Scientist: The target is a transcriptional regulator-like protein from Leptospirillum: MRKVVIQVENLEKGLNRFKTAWETGEPQGEFVTFDSVEVLLKTITTKRWELLRVLQKNGPMGIRPLARLLGRDVKNVHSDIQPLKEIGLIEDHENGVWVPFDQIESHIVLASVA

The starting nanobody, numbered sequentially along its chain, is: EVQLVESGGGLVQPGGSLTLSCAASGFTVGDEPSAWYRQAPGKKRELVAGIYVDGSTEYMDSVKGRFTISRDNAKNSVYLQMNSLRAEDTAVYYCATFLYRQIPGIYRMRNLWGQGTLVTVSS

Predicted starting complex, target first:
């Protein structure tokens, strides 16, 4: 079972997390970290989240079959896949693309501190 | 699929030598920092040696001058040459690679580990 955690954390804290993992050798898990909620929402839009859910549920497939399942234009689906591959939520798979995680966990806190 | 496969462990007498190998697949090992860790029974895992993307290295004090970490990008592998082995070097040795990507406002981190290879130093 493979899990990824989507979270909001400033980039300085992310570097400290890497340094801690290096120094201690403790398994840390897998993360996609955004430095603000604004960056997260601009990156993982509603349509991209739907794309992730459908692809994760159905397993590896080509972009054209995925676009058909989503009811979307192939060019737009292809454009959405690229940023998701860049951040590691989608990977290439022999016959297309896939979401390589059994679980995607999100932790977003809205707090009154800046 | 990304993977690390360790090999080269075994039984060796004090003063002997072993070479540990860590073969990477699914990614380019030279693009990421890699390290060897070890864990003896009842002890915490500890960093033995590390190699950074630029090729610079670091070692724990007790292995300096005896162990050498290296990377062969053509074979997509990381190695640990262990010389002048001592009983206290007995442990399970793990190869790790720290996959991460950083773009404006976002970073991705994954710690990739092998399953470990046992090194026993005994007379």
């Amino acid at each position: 079972m493979r899990k990824v955690v989507i979270q909001v954390e400033n980039l300085e804290k992310g570097l400290n997390r890497f340094k801690t993992a290096w120094e201690t050798g403790e398994p840390q898990g897998e993360f996609v970290t955004f430095d603000s909620v604004e960056v997260l929402l601009k990156t993982i839009t509603t349509k991209r989240w739907e794309l992730l859910r459908v692809l994760q549920k159905n397993g590896p497939m080509g972009i054209r079959p995925l676009a058909r399942l989503l009811g979307r234009d192939v060019k737009n689906v292809h454009s959405d896949i690229q940023p998701l591959k860049e951040i590691g939520l989608i990977e290439d798979h022999e016959n297309g693309v896939w979401v390589p995680f059994d679980q995607i966990e999100s932790h977003i806190v809205l707090a009154s501190v800046a | 699929e990304v993977q690390l496969v360790e090999s080269g462990g075994g039984l060796v007498q004090p003063g002997g030598s072993l070479t540990l190998s860590c073969a990477a697949s699914g990614f380019t090992v030279g693009d990421e920092p890699s390290a060897w860790y070890r864990q003896a029974p009842g002890k915490k895992r500890e960093l033995v040696a590390g190699i950074y993307v630029d090729g610079s290295t670091e070692y724990m004090d007790s292995v300096k001058g005896r162990f050498t970490i290296s990377r062969d990008n053509a074979k997509n592998s990381v190695y640990l040459q262990m010389n002048s082995l001592r009983a206290e070097d007995t442990a399970v040795y793990y190869c790790a690679t720290f996959l991460y990507r950083q773009i404006p406002g976002i970073y991705r981190m994954r710690n990739l580990w092998g399953q470990g290879t046992l090194v026993t130093v005994s007379s």

All structures and binding effects here are computed, not measured.

Does G105M, in the nanobody's CDR3, make it a better binder?

Colleague: No, it is predicted to be worse. Methionine keeps glycine's backbone hydrogen bond to target D35 and adds packing against D35 and V39, while binder I106 loses target T43. A side chain here may disturb the loop's fit.

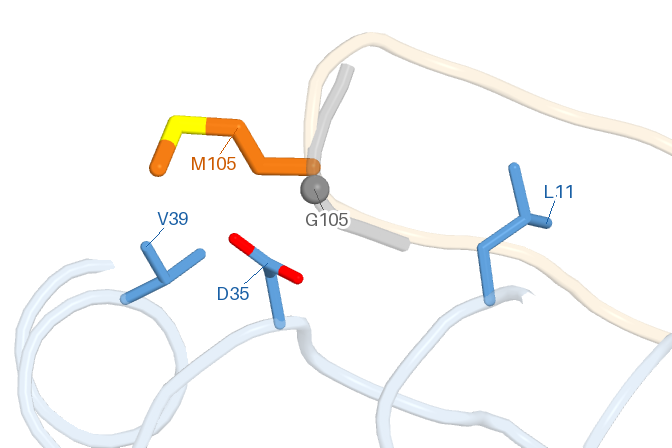
G105M near target L11, D35 and V39, with the old side chain gray, the new one orange and target residues blue. These views use one predicted model apiece and draw its polar contacts as dashes; the text goes by what most predictions agree on, which may be fewer bonds.

Scientist: Suppose Q102Y were present in CDR3. Would binding be poorer?

Colleague: No, the prediction is about as good as before. Glutamine only grazes target L11, and tyrosine finds no lasting contact, so the parent keeps Q102.

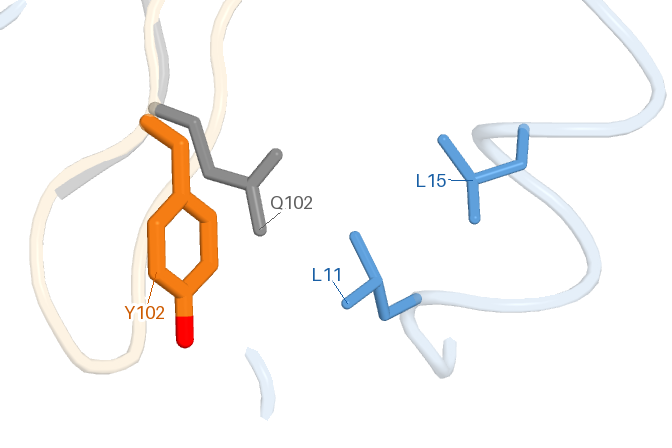
Q102Y with target L11 and L15.

Scientist: Where does G105S belong: stronger, weaker or no change?

Colleague: Weaker, as modelled. Serine keeps the backbone bond, adds a hydrogen bond to target D35 and touches V39, while binder I106 again leaves target T43. Since even a small side chain hurts, the loop may need glycine's backbone freedom.

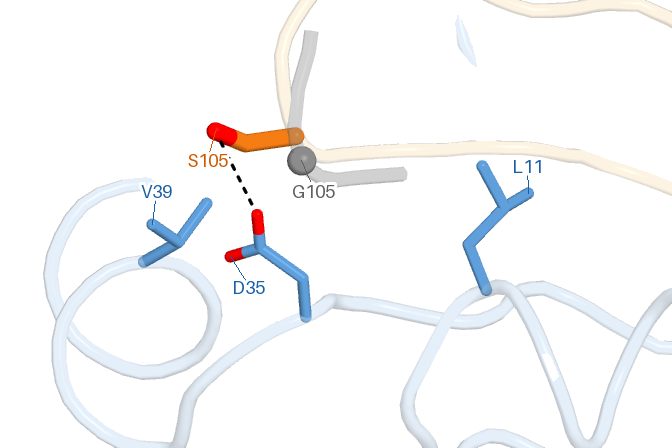
G105S with target L11, D35 and V39.

Scientist: Does I106T/R110T, both in CDR3, improve the binder?

Colleague: No, it is predicted to be far worse, with no reliable pose. In the parent, I106 lies against target F34, V39, T43 and I87, and R110 forms a salt bridge with target E30. Threonine is less hydrophobic than isoleucine and lacks arginine's charge, so either substitution could be responsible.

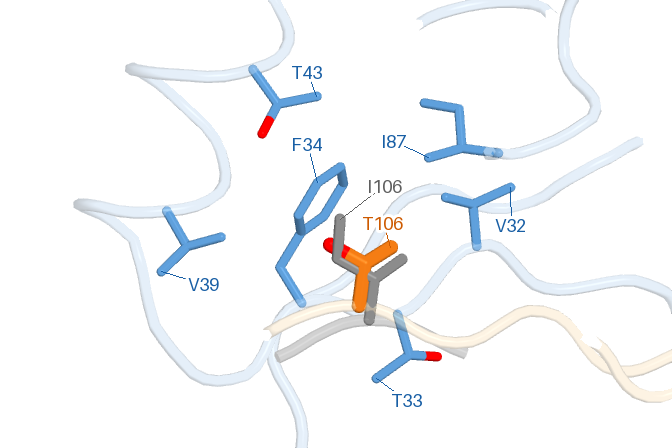
I106T with target F34, V39, T43 and I87.

Scientist: With R108K in CDR3, would it bind more poorly?

Colleague: Yes, predicted binding is poorer. Arginine pairs with target E30 and rests on V32, despite the like charge of target R2 nearby. Lysine touches target I87 instead, perhaps leaving its charge without a partner and V32 less covered.

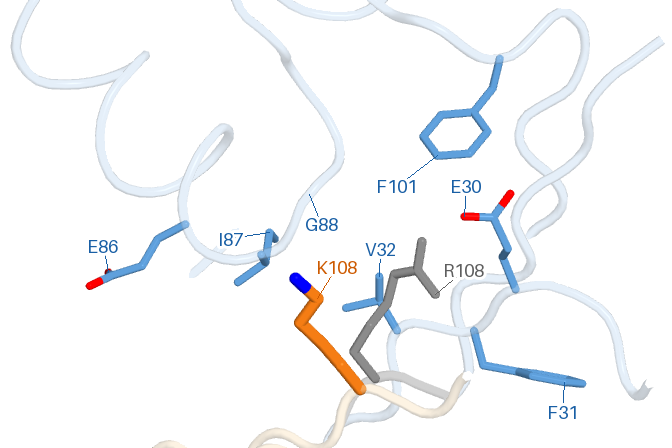
R108K with target E30, V32 and I87.

Scientist: Is R110D stronger, weaker or unchanged?

Colleague: Weaker in the prediction, and its pose is uncertain. Aspartate might suit nearby target R2, but it would presumably repel E30, arginine's salt-bridge partner.

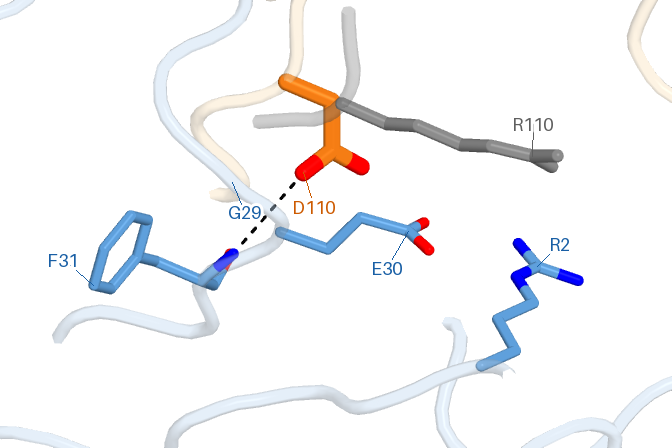
R110D with target R2 and E30.

Scientist: Does I106D/R108L make a better binder?

Colleague: No, a far worse one is predicted, without a dependable structure. Aspartate would put charge into the largely hydrophobic target patch that I106 covers, and leucine cannot keep R108's salt bridge. Burying charge is usually costly, but this mutant cannot separate the effects.

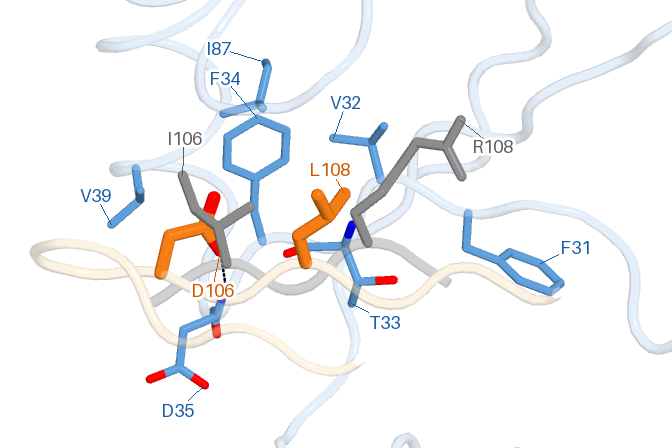
I106D/R108L with target V32, F34, V39 and I87.

Scientist: Suppose CDR3 carried Y107R/M109L. Would binding suffer?

Colleague: Yes, it is expected to. Both positions keep their backbone bonds to the target strand, at T33 and F31. Arginine gives up tyrosine's contact with target G14 but bonds to the E9 and N10 backbones and pairs with D35. Leucine loses methionine's contact with target Q28. Binder Y100 gains target L15, while binder I106 loses target V39 and T43. The new polar contacts apparently don't repay what is lost.

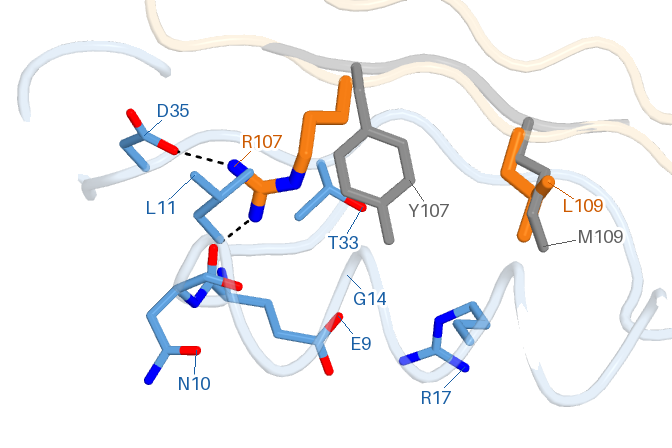
Y107R/M109L with target E9, N10, R17, T33 and D35.

Scientist: How would you sort A35M, in CDR1?

Colleague: As a much weaker predicted binder, with no trustworthy pose. Alanine sits against target W22, and there is probably no room for a longer side chain.

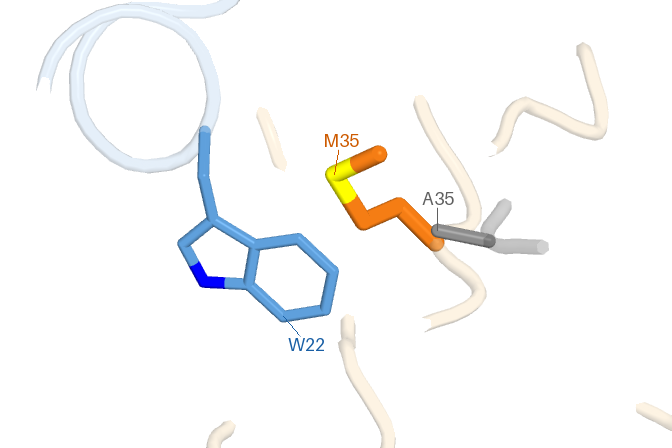
A35M with target W22.

Scientist: Does S34D/Y107L, spanning CDR1 and CDR3, help?

Colleague: No, computed binding is much the same, so the parent stays. Serine and aspartate both merely brush target W22. Leucine trades tyrosine's packing on target L11, G14 and T33 for L15, keeping the T33 backbone bond. Binder Y100 and M109 gain packing on target L15 and F31, respectively. The aromatic ring seems dispensable.

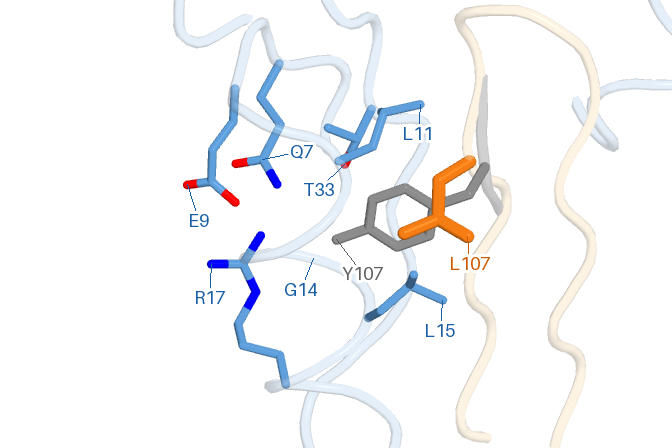
Y107L with target L11, G14, L15 and T33.

Scientist: Would I103L/Y107Q, both in CDR3, give a poorer binder?

Colleague: No, a far better one is predicted, and it becomes the parent. Leucine touches target E86 as isoleucine does. Glutamine keeps target L11 and the T33 backbone bond but sheds the ring's other packing, and binder framework residue Y37 settles against target W22. These modest shifts don't explain so large a gain, and neither substitution can take sole credit.

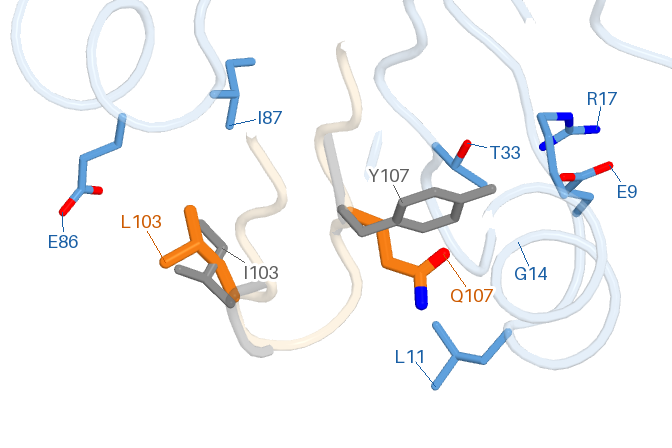
I103L/Y107Q with target L11, T33 and E86.

Scientist: Which bin takes I106K/R110W: stronger, weaker or no change?

Colleague: Much weaker, by prediction. Lysine loses target V39 and brings a charge beside hydrophobic F34 and I87. Tryptophan still touches target E30 but cannot form the salt bridge. Binder Q107 and R108 also lose their packing on target L11 and I87, respectively. Both substitutions plausibly hurt.

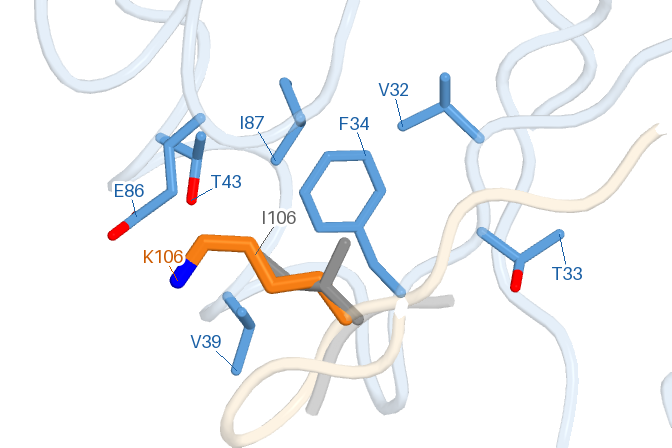
I106K with target F34, V39, T43 and I87.

Scientist: Does G50Y, in CDR2, improve on the parent?

Colleague: No, modelled binding is far worse. Glycine hardly reaches target W22, whereas tyrosine packs against it and forms a hydrogen bond. But binder P33 and L47 lose W22, and binder R45 loses target G25. Although binder A96, F98 and Y100 find new contacts, the bulky ring seems to unseat the existing fit around W22.

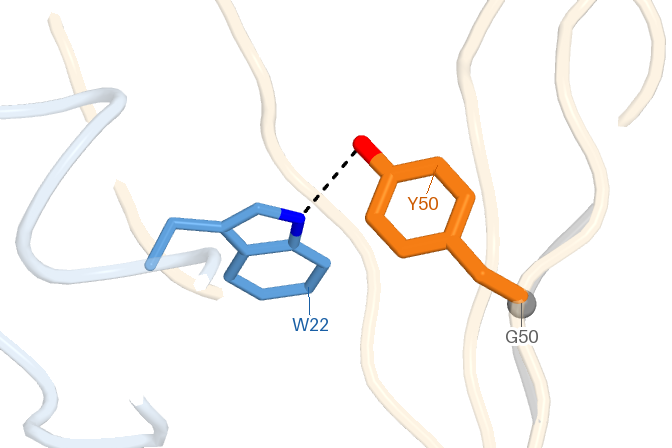
G50Y with target W22, the old binder overlaid on the new pose.

Scientist: Suppose N111D were present in CDR3. Would the binder be poorer?

Colleague: No, it is predicted to be better, and this is the new parent. Asparagine only skims target A21, E26 and Q28. Aspartate nestles against P27 and Q28, hydrogen-bonds to the Q28 and G29 backbones, and adds a main-chain bond with G29. Its carboxylate probably suits the backbone NH groups of this target loop. Binder W113 gains target P27, binder M109 trades target R17 for G14, and binder I106 loses target T43, so that last contact appears inessential.

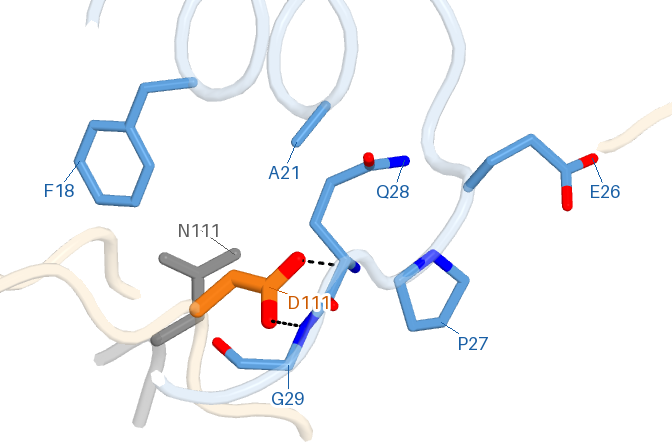
N111D with target P27, Q28 and G29.

Scientist: Is E58M/Q107L, in CDR2 and CDR3, stronger, weaker or unchanged?

Colleague: Essentially unchanged in the prediction, so it isn't kept. Methionine has less contact with target W22 than glutamate does. Leucine exchanges glutamine's packing and hydrogen bond at target L11 for contact with G14 and L15, retaining the T33 backbone bond. Binder R108 and M109 add packing on target V32 and F31. Gains and losses may cancel.

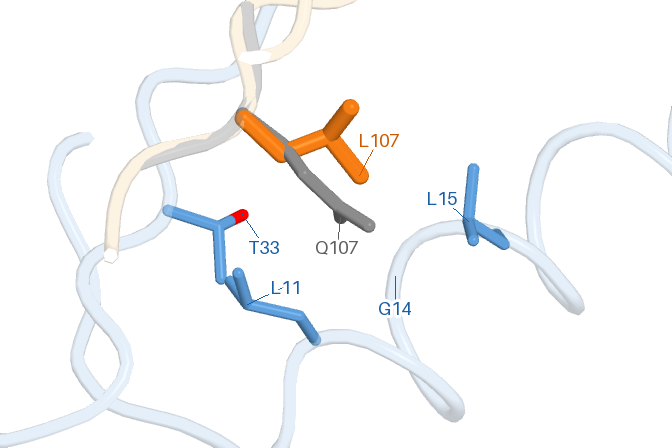
Q107L with target L11, G14, L15 and T33.

Scientist: Does I106V/Q107Y make it better?

Colleague: No, it is predicted to bind about equally, and the parent stands. Valine loses target V39 but still covers F34 and I87, which may be enough. Tyrosine gives up the hydrogen bond to target L11 and adds packing on G14 and T33. Binder L103 and R108 pick up target I87 and G88.

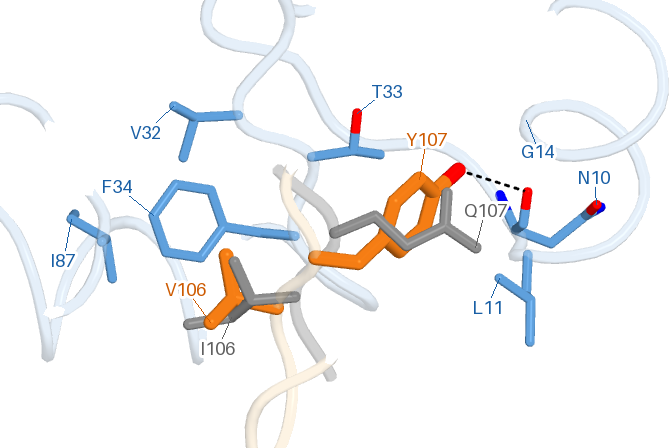
I106V/Q107Y with target L11, G14, T33, F34 and I87.

Scientist: With Q107N/R108L, would binding be poorer?

Colleague: No, predicted binding improves, and both substitutions carry forward. Asparagine lets go of target L11, keeping only the T33 backbone bond, while binder Y100 takes up L11 and binder I106 loses target V39. Leucine forfeits arginine's salt bridge to target E30 and hydrogen bond to I87, but lies against V32 and I87 and removes a positive charge near target R2. A hydrophobic residue may suit that spot better, though the pair shares the credit.

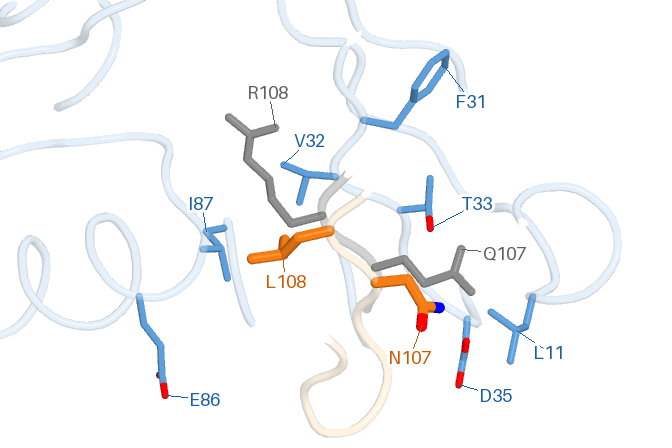
Q107N/R108L with target L11, V32, T33 and I87.

Scientist: Where does S34N fall: stronger, weaker or no change?

Colleague: No real change is predicted, so serine stays. Either residue makes only glancing contact with target W22.

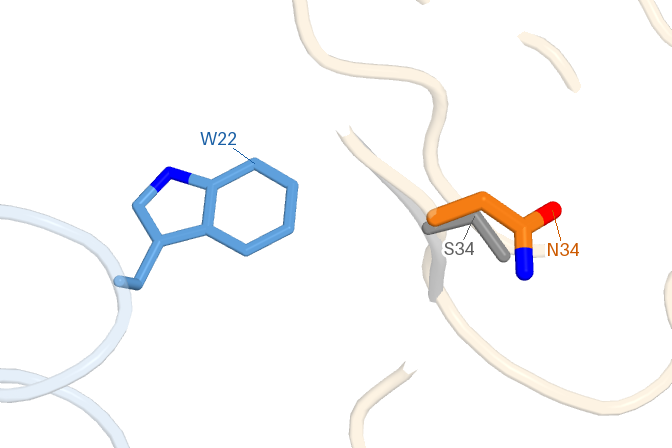
S34N with target W22.

Scientist: Does Y52M, in CDR2, make a better binder?

Colleague: No, modelled binding is about the same, and tyrosine stays. Both side chains lean on target W22, suggesting that this contact doesn't require a ring.

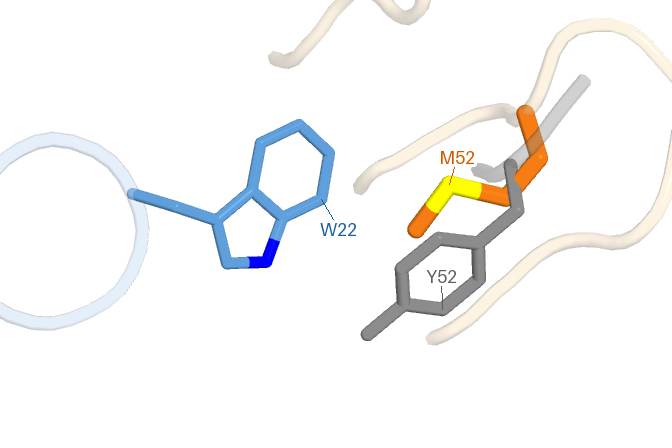
Y52M with target W22.

Scientist: Which design is best overall?

Colleague: The one carrying I103L/Y107N/R108L/N111D. It has a confidently modelled interface and is predicted to bind far better than the start: EVQLVESGGGLVQPGGSLTLSCAASGFTVGDEPSAWYRQAPGKKRELVAGIYVDGSTEYMDSVKGRFTISRDNAKNSVYLQMNSLRAEDTAVYYCATFLYRQLPGINLMRDLWGQGTLVTVSS

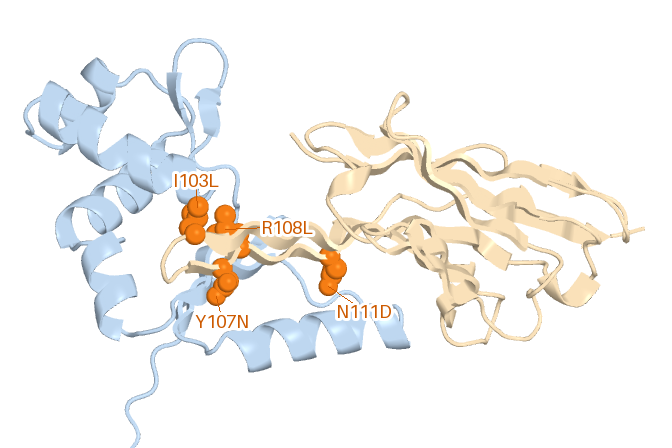
The final complex, with the target pale blue, the binder pale orange and side chains that differ from the start as orange spheres.

Scientist: What does this target want from a binder?

Colleague: The predictions favor a CDR3 that runs along the target strand, with binder positions 105, 107 and 109 making backbone bonds to target D35, T33 and F31. They favor glycine at 105 and aspartate at 111, where it bonds to the target's Q28–G29 loop, with R110 paired to target E30. Hydrophobic residues at 106 and 108 appear to suit target V32, F34 and I87, though that evidence, like the case for binder L103, comes mostly from paired substitutions. Position 107 accepts varied uncharged side chains.

Target W22 is the other anchor, surrounded by binder P33, A35, Y37, L47, Y52, E58 and F98. The predictions argue against bulk at binder positions 35 and 50, a negative charge at 110 and, probably, polar or charged residues at 106. Extra contacts seem to offer little if they disturb that fit.